The starting design was a 90-residue minibinder that lay with its second and third helices against D-ribose pyranase from Spiroplasma helicoides. All structures and binding effects described here were computed, not measured.

Target sequence: MLKSNFINSNILEVVSKMGHFDTICICDAGLPIPKEVVRIDLSYVKGKPPFLDLVNSFAEIFSFQKVILASEIKTENSENLNALKKIIDPNKMEFLPHEDFKKLTKNCVAIIRTGECTKFSNIILESGVNF

Starting design: GEEEEEEEEELLEGLSPEEKEEYRRMVRKLSFIFLMIKILAKRAGEDEETRERLRYYMREAAIAAARMRRRFGVKLADRRIRRLKKEAFQ

Co-folded model of the target and the binder:
């Protein structure tokens, strides 16, 4: 048994192969996922799992140098943005228009879909180095 | 296009499966960096922070391209880099 709380084998397989500048996305239930990108769908009913729960758990096992968010979250979902700022250093946050965010998802090694139903609850995490 | 993909496939023919996977990871990384450069360049007039971030990704693109040339040779790397630039900046 892994000592870590994070035990999802599909996510762990992807993360174990990621290097510097590789990206992975955690998204809400509504984000379009390009067919050529690995889809890890954790959703099972509306709202579950929540976006913030997954981001919080993922941040415990993943070394990232930047995160990318849609700018629209600032006005359309300030509650989730404020909660994200408690998990992730705001100095690591990059805000881009949602249309540019969507273009960047094509380069992610995987997209992890949550059941989140609140607007613009999507984040791209850019791998750093831990050494 | 399709001709460039066939030429790349021919150049990749001599690589092991592990080398091909490493190549694909490097290509994905450089593609991401080029797209960030395009996005930030459109907005560089907004403020100095955006210009600083643009310079960061430009520097990282040069480093990543140099690593790709070193690892896979100039011929293969430069052919793919030219294609990635066309895809990002066209």
């Amino acid at each position: 048994m892994l000592k870590s709380n994070f035990i999802n084998s599909n996510i762990l397989e992807v993360v174990s192969k990621m290097g510097h500048f590789d990206t992975i996305c955690i998204c809400d239930a509504g984000l379009p996922i390009p067919k050529e990108v690995v889809r890890i769908d954790l959703s099972y009913v509306k709202g579950k799992p929540p976006f913030l729960d997954l981001v919080n758990s993922f941040a415990e096992i993943f070394s990232f140098q930047k995160v990318i968010l849609a700018s629209e979250i600032k006005t359309e979902n300030s509650e989730n943005l404020n909660a994200l700022k408690k998990i992730i250093d705001p100095n690591k946050m990059e805000f881009l228009p949602h249309e540019d965010f969507k273009k960047l998802t094509k380069n992610c090694v995987a997209i992890i879909r949550t059941g989140e139903c609140t607007k613009f609850s999507n984040i791209i995490l850019e791998s750093g180095v831990n050494f | 296009g399709e001709e460039e993909e066939e030429e790349e496939e021919e150049l990749l023919e001599g690589l092991s499966p592990e080398e091909k996977e490493e190549y694909r990871r490097m290509v994905r990384k450089l593609s991401f960096i080029f797209l960030m450069i395009k996005i930030l360049a459109k907005r560089a007039g907004e403020d100095e922070e955006t210009r600083e971030r643009l310079r960061y990704y430009m520097r990282e693109a040069a480093i990543a391209a140099a690593r790709m040339r070193r690892r896979f040779g100039v011929k293969l790397a430069d052919r793919r880099i030219r294609r990635l630039k066309k895809e990002a900046f066209q």

On helix 2 of the binder, Phe32, Leu35, Met36 and Ile39 covered a largely nonpolar patch around the target's Ile68, Leu96 and Leu104. Helix 3 met the target's strands through Arg53, Tyr56, Tyr57 and Glu60. Each variant was compared with the baseline, the best design up to that point, which at first was this one.

For the Met36→Tyr variant, the predicted strength of binding shrank sharply. Methionine had nestled against the target's Ile68, Leu96 and Leu104, whereas tyrosine turned toward its Glu94 and Lys66, hydrogen-bonding to the latter. The binder's Tyr56 also lost its hydrogen bond to target Gln65. The rigid ring probably could not fit where the flexible chain had.

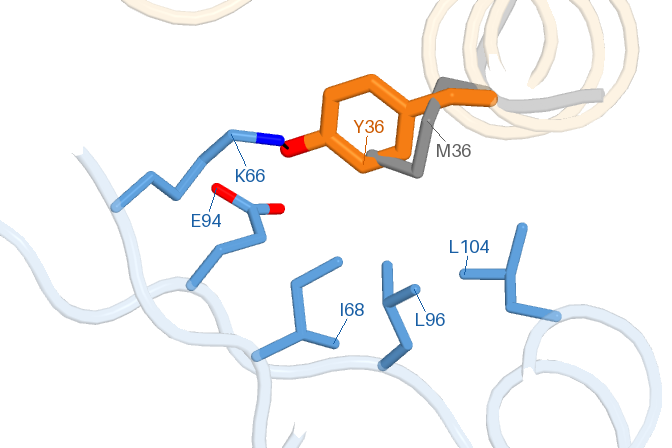
Met36→Tyr beside target Lys66, Ile68, Glu94, Leu96 and Leu104, with the old side chain gray, the new one orange and the target's residues blue. Here and below, any dashes link polar atoms that lie close in one sampled model; the text goes by what most predictions agree on, which may be fewer bonds.

Predicted affinity for the Tyr57→Lys variant went far down. The tyrosine had hydrogen-bonded to the target's Glu126. Lysine could in principle pair with that acid, but no reliable model of the complex emerged, suggesting that charge could not replace a hydroxyl held in place by a ring.

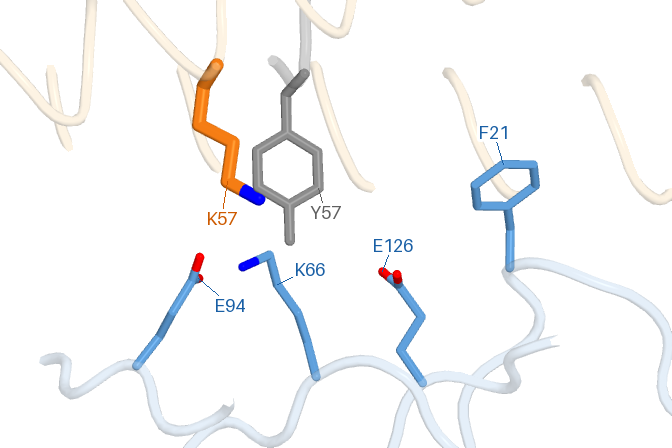
Tyr57→Lys with target Phe21, Lys66, Glu94 and Glu126.

With Lys29→Met, on helix 2, modelled binding stayed put. Methionine still lay against the target's Phe21 but gave up lysine's hydrogen bond to the backbone of target His20, which therefore seemed dispensable.

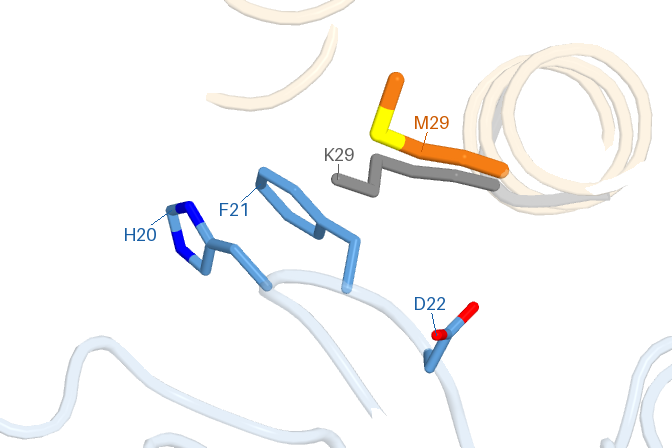
Lys29→Met with target His20, Phe21 and Asp22.

In the case of Ile33→Arg, affinity for the target was expected to decrease steeply. Isoleucine had rested on the target's Phe21, and with arginine the binder could not be placed with any certainty. A long, charged side chain was probably hard to accommodate at this nonpolar contact.

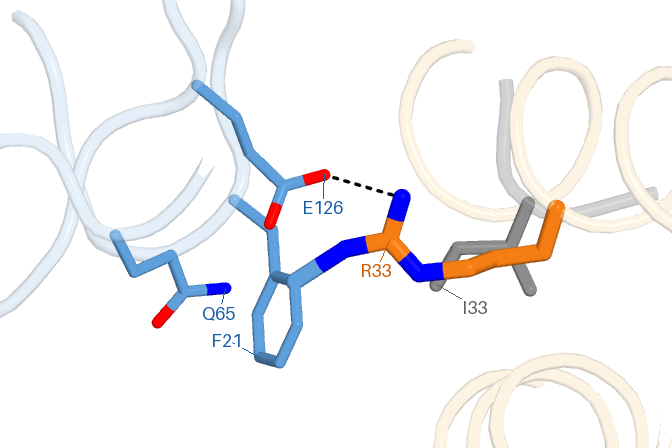
Ile33→Arg with target Phe21, Gln65 and Glu126.

Our calculations indicated that Lys42→Arg was roughly neutral toward complex formation. Lysine had sat near the like charge of target Lys103, while arginine formed a salt bridge with target Asp100. The binder's Arg25 also reached the target's Asp22 and Lys17 backbone, and its Arg53 packed less against target Glu94. The new ion pairs may have been too exposed to water to add much.

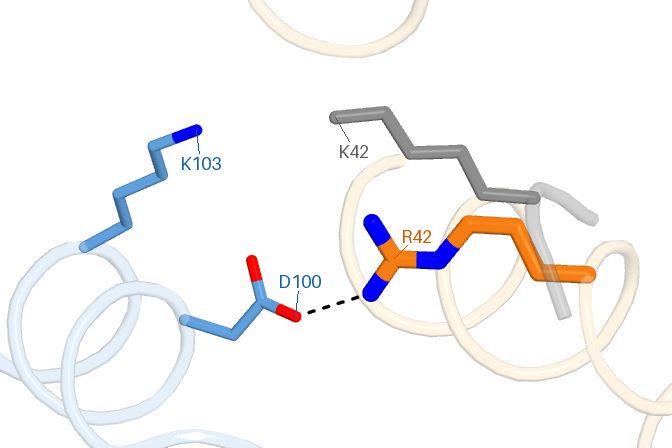
Lys42→Arg with target Asp100 and Lys103.

With Tyr56→Phe engineered into the binder, the target was predicted to find it an essentially unchanged partner. The ring stayed on target Phe21 while the hydrogen bond to target Gln65 disappeared, and the binder's Arg43 gained one to the backbone of target Phe95. The hydroxyl appeared to be optional here.

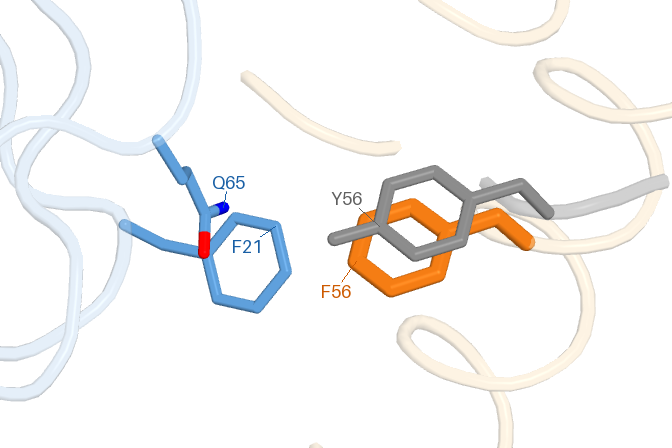
Tyr56→Phe with target Phe21 and Gln65.

For the Arg53→Ala variant, the computed strength of binding persisted. Arginine had formed a salt bridge with the target's Glu94 but also pressed against its positively charged Lys66, so attraction and repulsion may have cancelled. Alanine only grazed Glu94, while the binder's Tyr57 settled against target Lys66 and its Arg43 bonded to the target's Phe95 backbone.

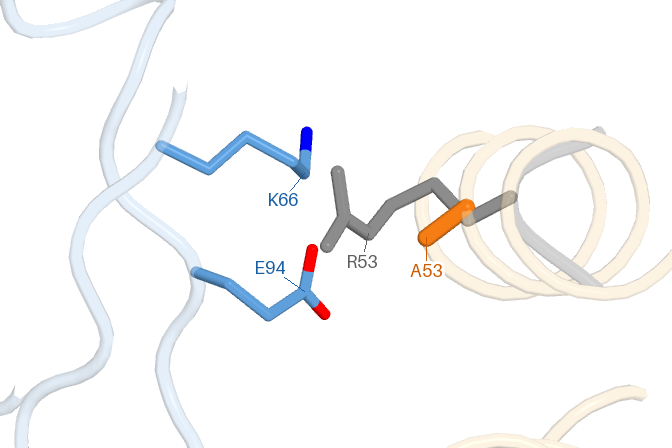
Arg53→Ala with target Lys66 and Glu94.

Predicted affinity for the Phe32→Ile variant dropped a long way. Phenylalanine had sat at the center of the interface, among the target's Thr23, Ile68, Leu104, Asn107 and Glu126. Isoleucine gave no trustworthy arrangement of the two proteins. Being nonpolar was apparently not enough without the ring's reach and flat shape.

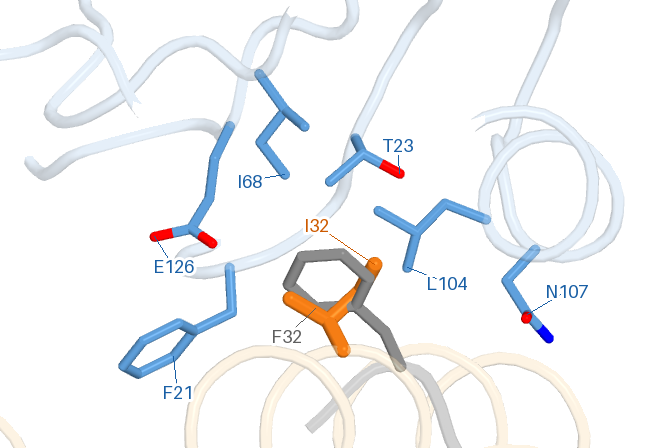
Phe32→Ile with target Phe21, Thr23, Ile68, Leu104, Asn107 and Glu126.

With Phe32→Lys, modelled binding went down heavily, again without a dependable complex. Although target Glu126 was nearby, lysine would have removed the ring and brought a charge close to the target's Ile68 and Leu104.

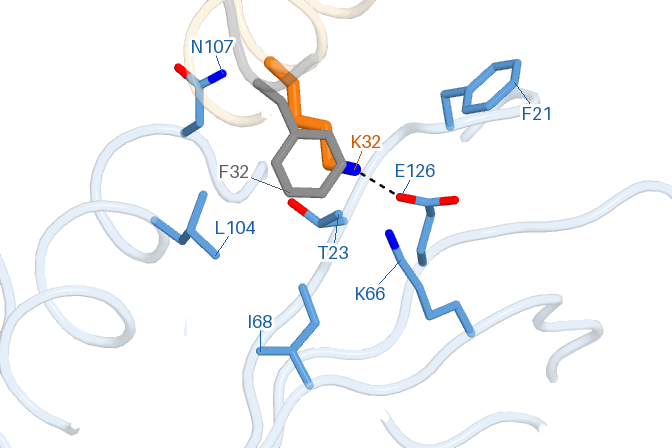
Phe32→Lys with target Phe21, Thr23, Lys66, Ile68, Leu104, Asn107 and Glu126.

In the case of Phe32→Asn, affinity was expected to decrease, though less severely. Of the ring's partners, asparagine kept only target Asn107, with which it formed a hydrogen bond. The binder's Met36 also came away from target Leu104, and its Tyr56 from target Gln65. A small polar group seemingly left the site underfilled.

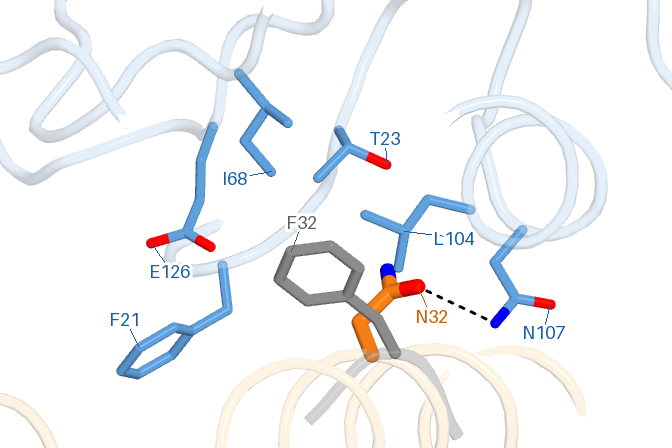
Phe32→Asn with target Phe21, Thr23, Ile68, Leu104, Asn107 and Glu126.

Our calculations indicated that Arg28→His strongly disfavored complex formation. Arginine had stretched from helix 2 along the target's Asn107 and Val109, and with histidine the binder's position became uncertain. The shorter ring may have been unable to cover the same surface.

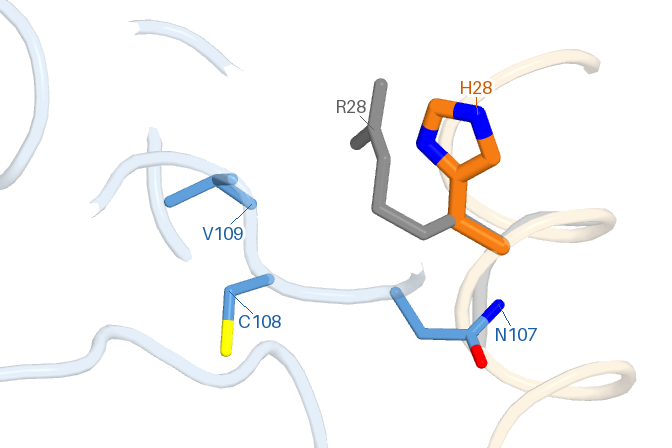
Arg28→His, laid onto the baseline's pose, with target Asn107, Cys108 and Val109.

With Arg53→Tyr, the target was predicted to find the binder a looser partner. Tyrosine still packed against the target's Lys66 and Glu94 without the salt bridge, and the binder's Arg43 again bonded to the target's Phe95 backbone. Since alanine had shed the same bridge harmlessly, the ring's bulk was the likelier cause.

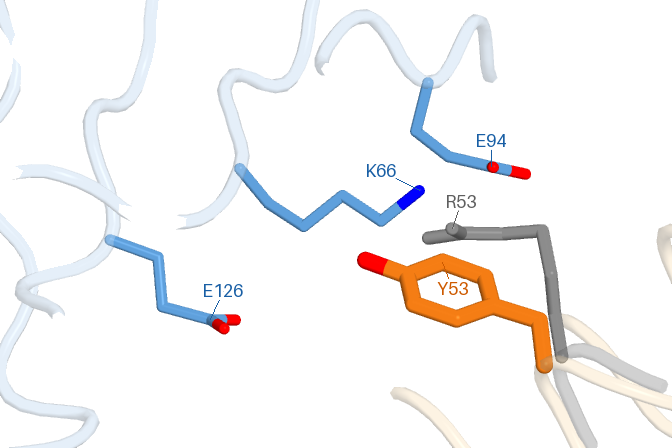
Arg53→Tyr with target Lys66, Glu94 and Glu126.

For the Arg28→Gly variant, the predicted strength of binding shrank greatly, and no convincing complex was found. Glycine left nothing to lie along the target's Asn107 and Val109, and it also tends to weaken helices. Together with the histidine result, this suggested that arginine's length mattered.

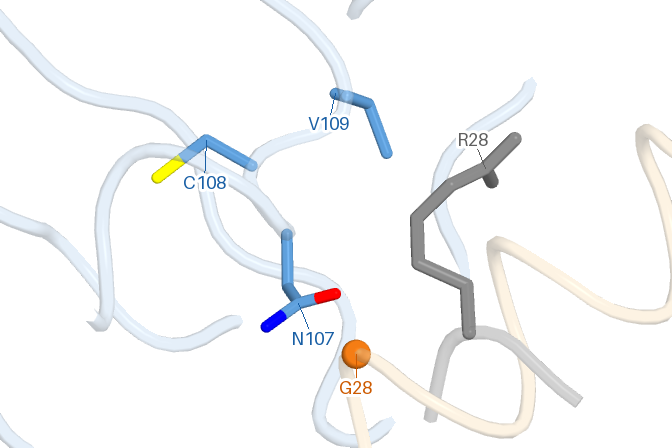
Arg28→Gly with target Asn107, Cys108 and Val109.

Predicted affinity for the Glu60→Ala variant went up, and it became the baseline. Both side chains touched the target's Phe21 from helix 3, but alanine did so without putting a carboxylate beside the ring. The binder's Lys29 gained packing and a salt bridge with target Asp22, and its Phe32 reached target Ile124. Removing the acid may have let the helices seat more snugly.

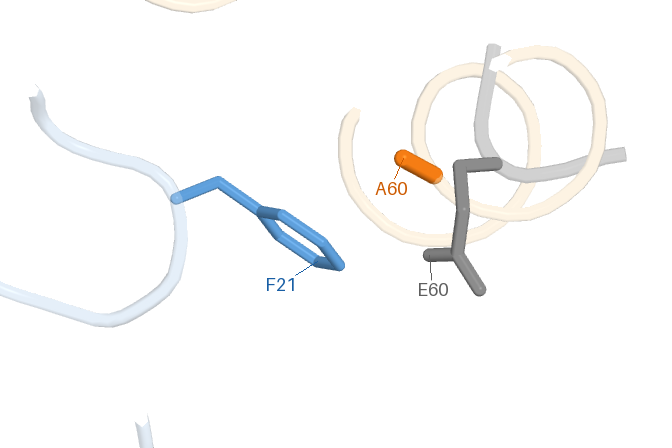
Glu60→Ala with target Phe21.

With Lys29→Arg added to Ala60, modelled binding went up, and this substitution was carried forward too. Like lysine, arginine engaged the target's His20 backbone, Phe21 and Asp22. Elsewhere the binder's Glu21 formed a salt bridge with target Lys17 and its Arg25 packed on that lysine, while its Arg53 lost a hydrogen bond to the target's Met93 backbone. The contacts at position 29 itself did not explain the gain.

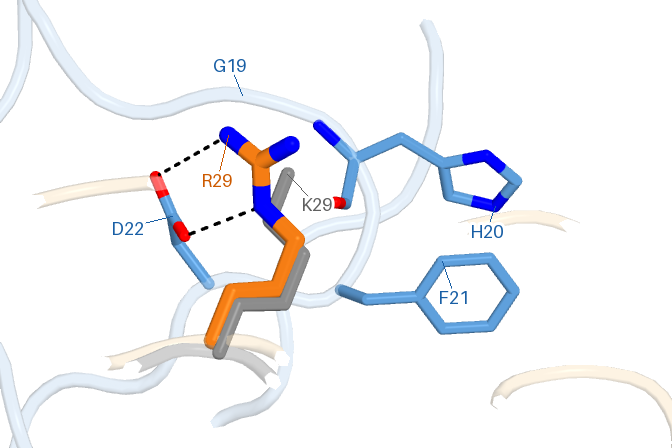
Lys29→Arg with target Gly19, His20, Phe21 and Asp22.

In the case of Ser31→Asn, affinity was expected to stay about level, so serine was kept. In this baseline it only brushed the target's Asn107, whereas asparagine packed against that residue and hydrogen-bonded to it. The bond may simply have replaced one to water.

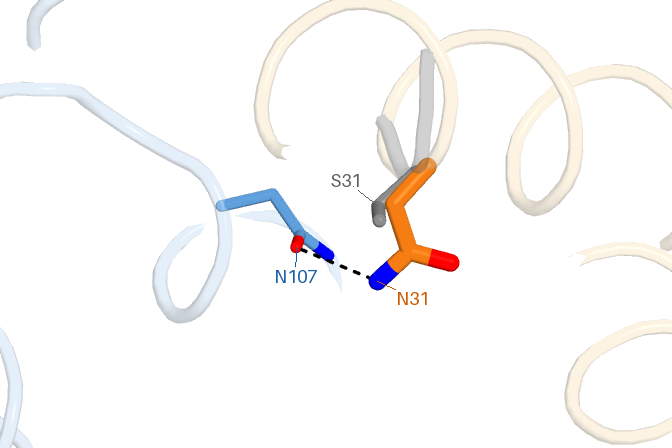
Ser31→Asn with target Asn107.

Our calculations indicated that Arg53→Ser favored complex formation, and it joined Ala60 and Arg29 in the baseline. A short hydrogen bond to target Glu94 replaced the salt bridge. The binder's Tyr56 and Tyr57 gained packing on target Glu126 and Lys66 respectively, though its Arg25 left target Lys17. Serine plausibly made room while still engaging the acid, which neither alanine nor tyrosine had combined, although those were tried on an earlier baseline.

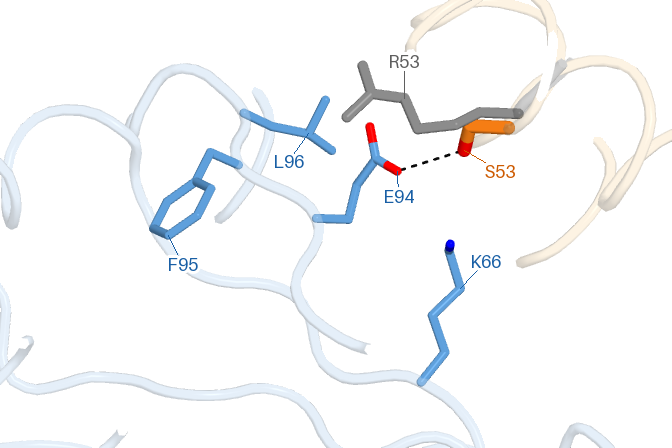
Arg53→Ser with target Lys66, Glu94, Phe95 and Leu96.

With Arg29→Val, the target was predicted to find the binder much the same partner, and arginine stayed. Valine packed on the target's Phe21 and Asp22 without the salt bridge or the bond to its His20 backbone. The binder's Tyr57 took over from Tyr56 in packing on target Glu126, and its Phe32 slipped off target Ile124. As with methionine, nonpolar contact seemed sufficient here.

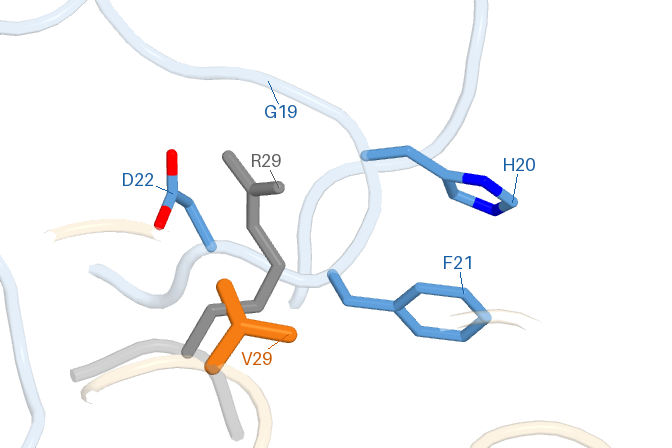
Arg29→Val with target Gly19, His20, Phe21 and Asp22.

The best design overall carried Glu60→Ala, Lys29→Arg and Arg53→Ser. It was predicted to bind far better than the starting design, through a confidently modelled interface.

Final design: GEEEEEEEEELLEGLSPEEKEEYRRMVRRLSFIFLMIKILAKRAGEDEETRESLRYYMRAAAIAAARMRRRFGVKLADRRIRRLKKEAFQ

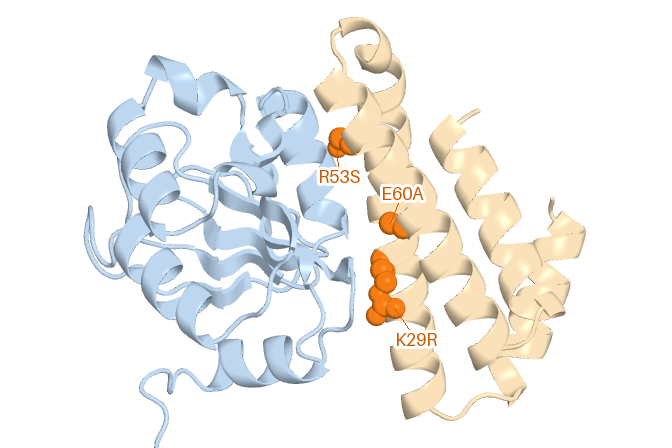
The whole final complex, with the target pale blue, the binder pale orange and the side chains that differ from the start as orange spheres.

The predictions favored a binder that covered the target's Ile68, Leu96 and Leu104 with an aromatic ring at position 32 and a flexible nonpolar chain at 36, flanked by Leu35 and Ile39, which were never varied. They also favored a long arginine at 28 along target Asn107 and Val109, and a tyrosine at 57 bonded to target Glu126. Around the target's Phe21, the preferred binder residues were isoleucine at 33 and a small, uncharged one at 60. Position 29 did better with arginine than lysine but tolerated nonpolar chains, and 56 did not need its hydroxyl in the starting design. Facing target Glu94, a small hydrogen-bonding residue at 53 did best.

The changes to avoid, by the same predictions, were losing the ring at 32 or 57, shortening 28, placing a bulky ring at 36 or 53, and putting charge against target Phe21 from 33 or 60. Extra polar contacts from 31 and 42 brought no computed gain.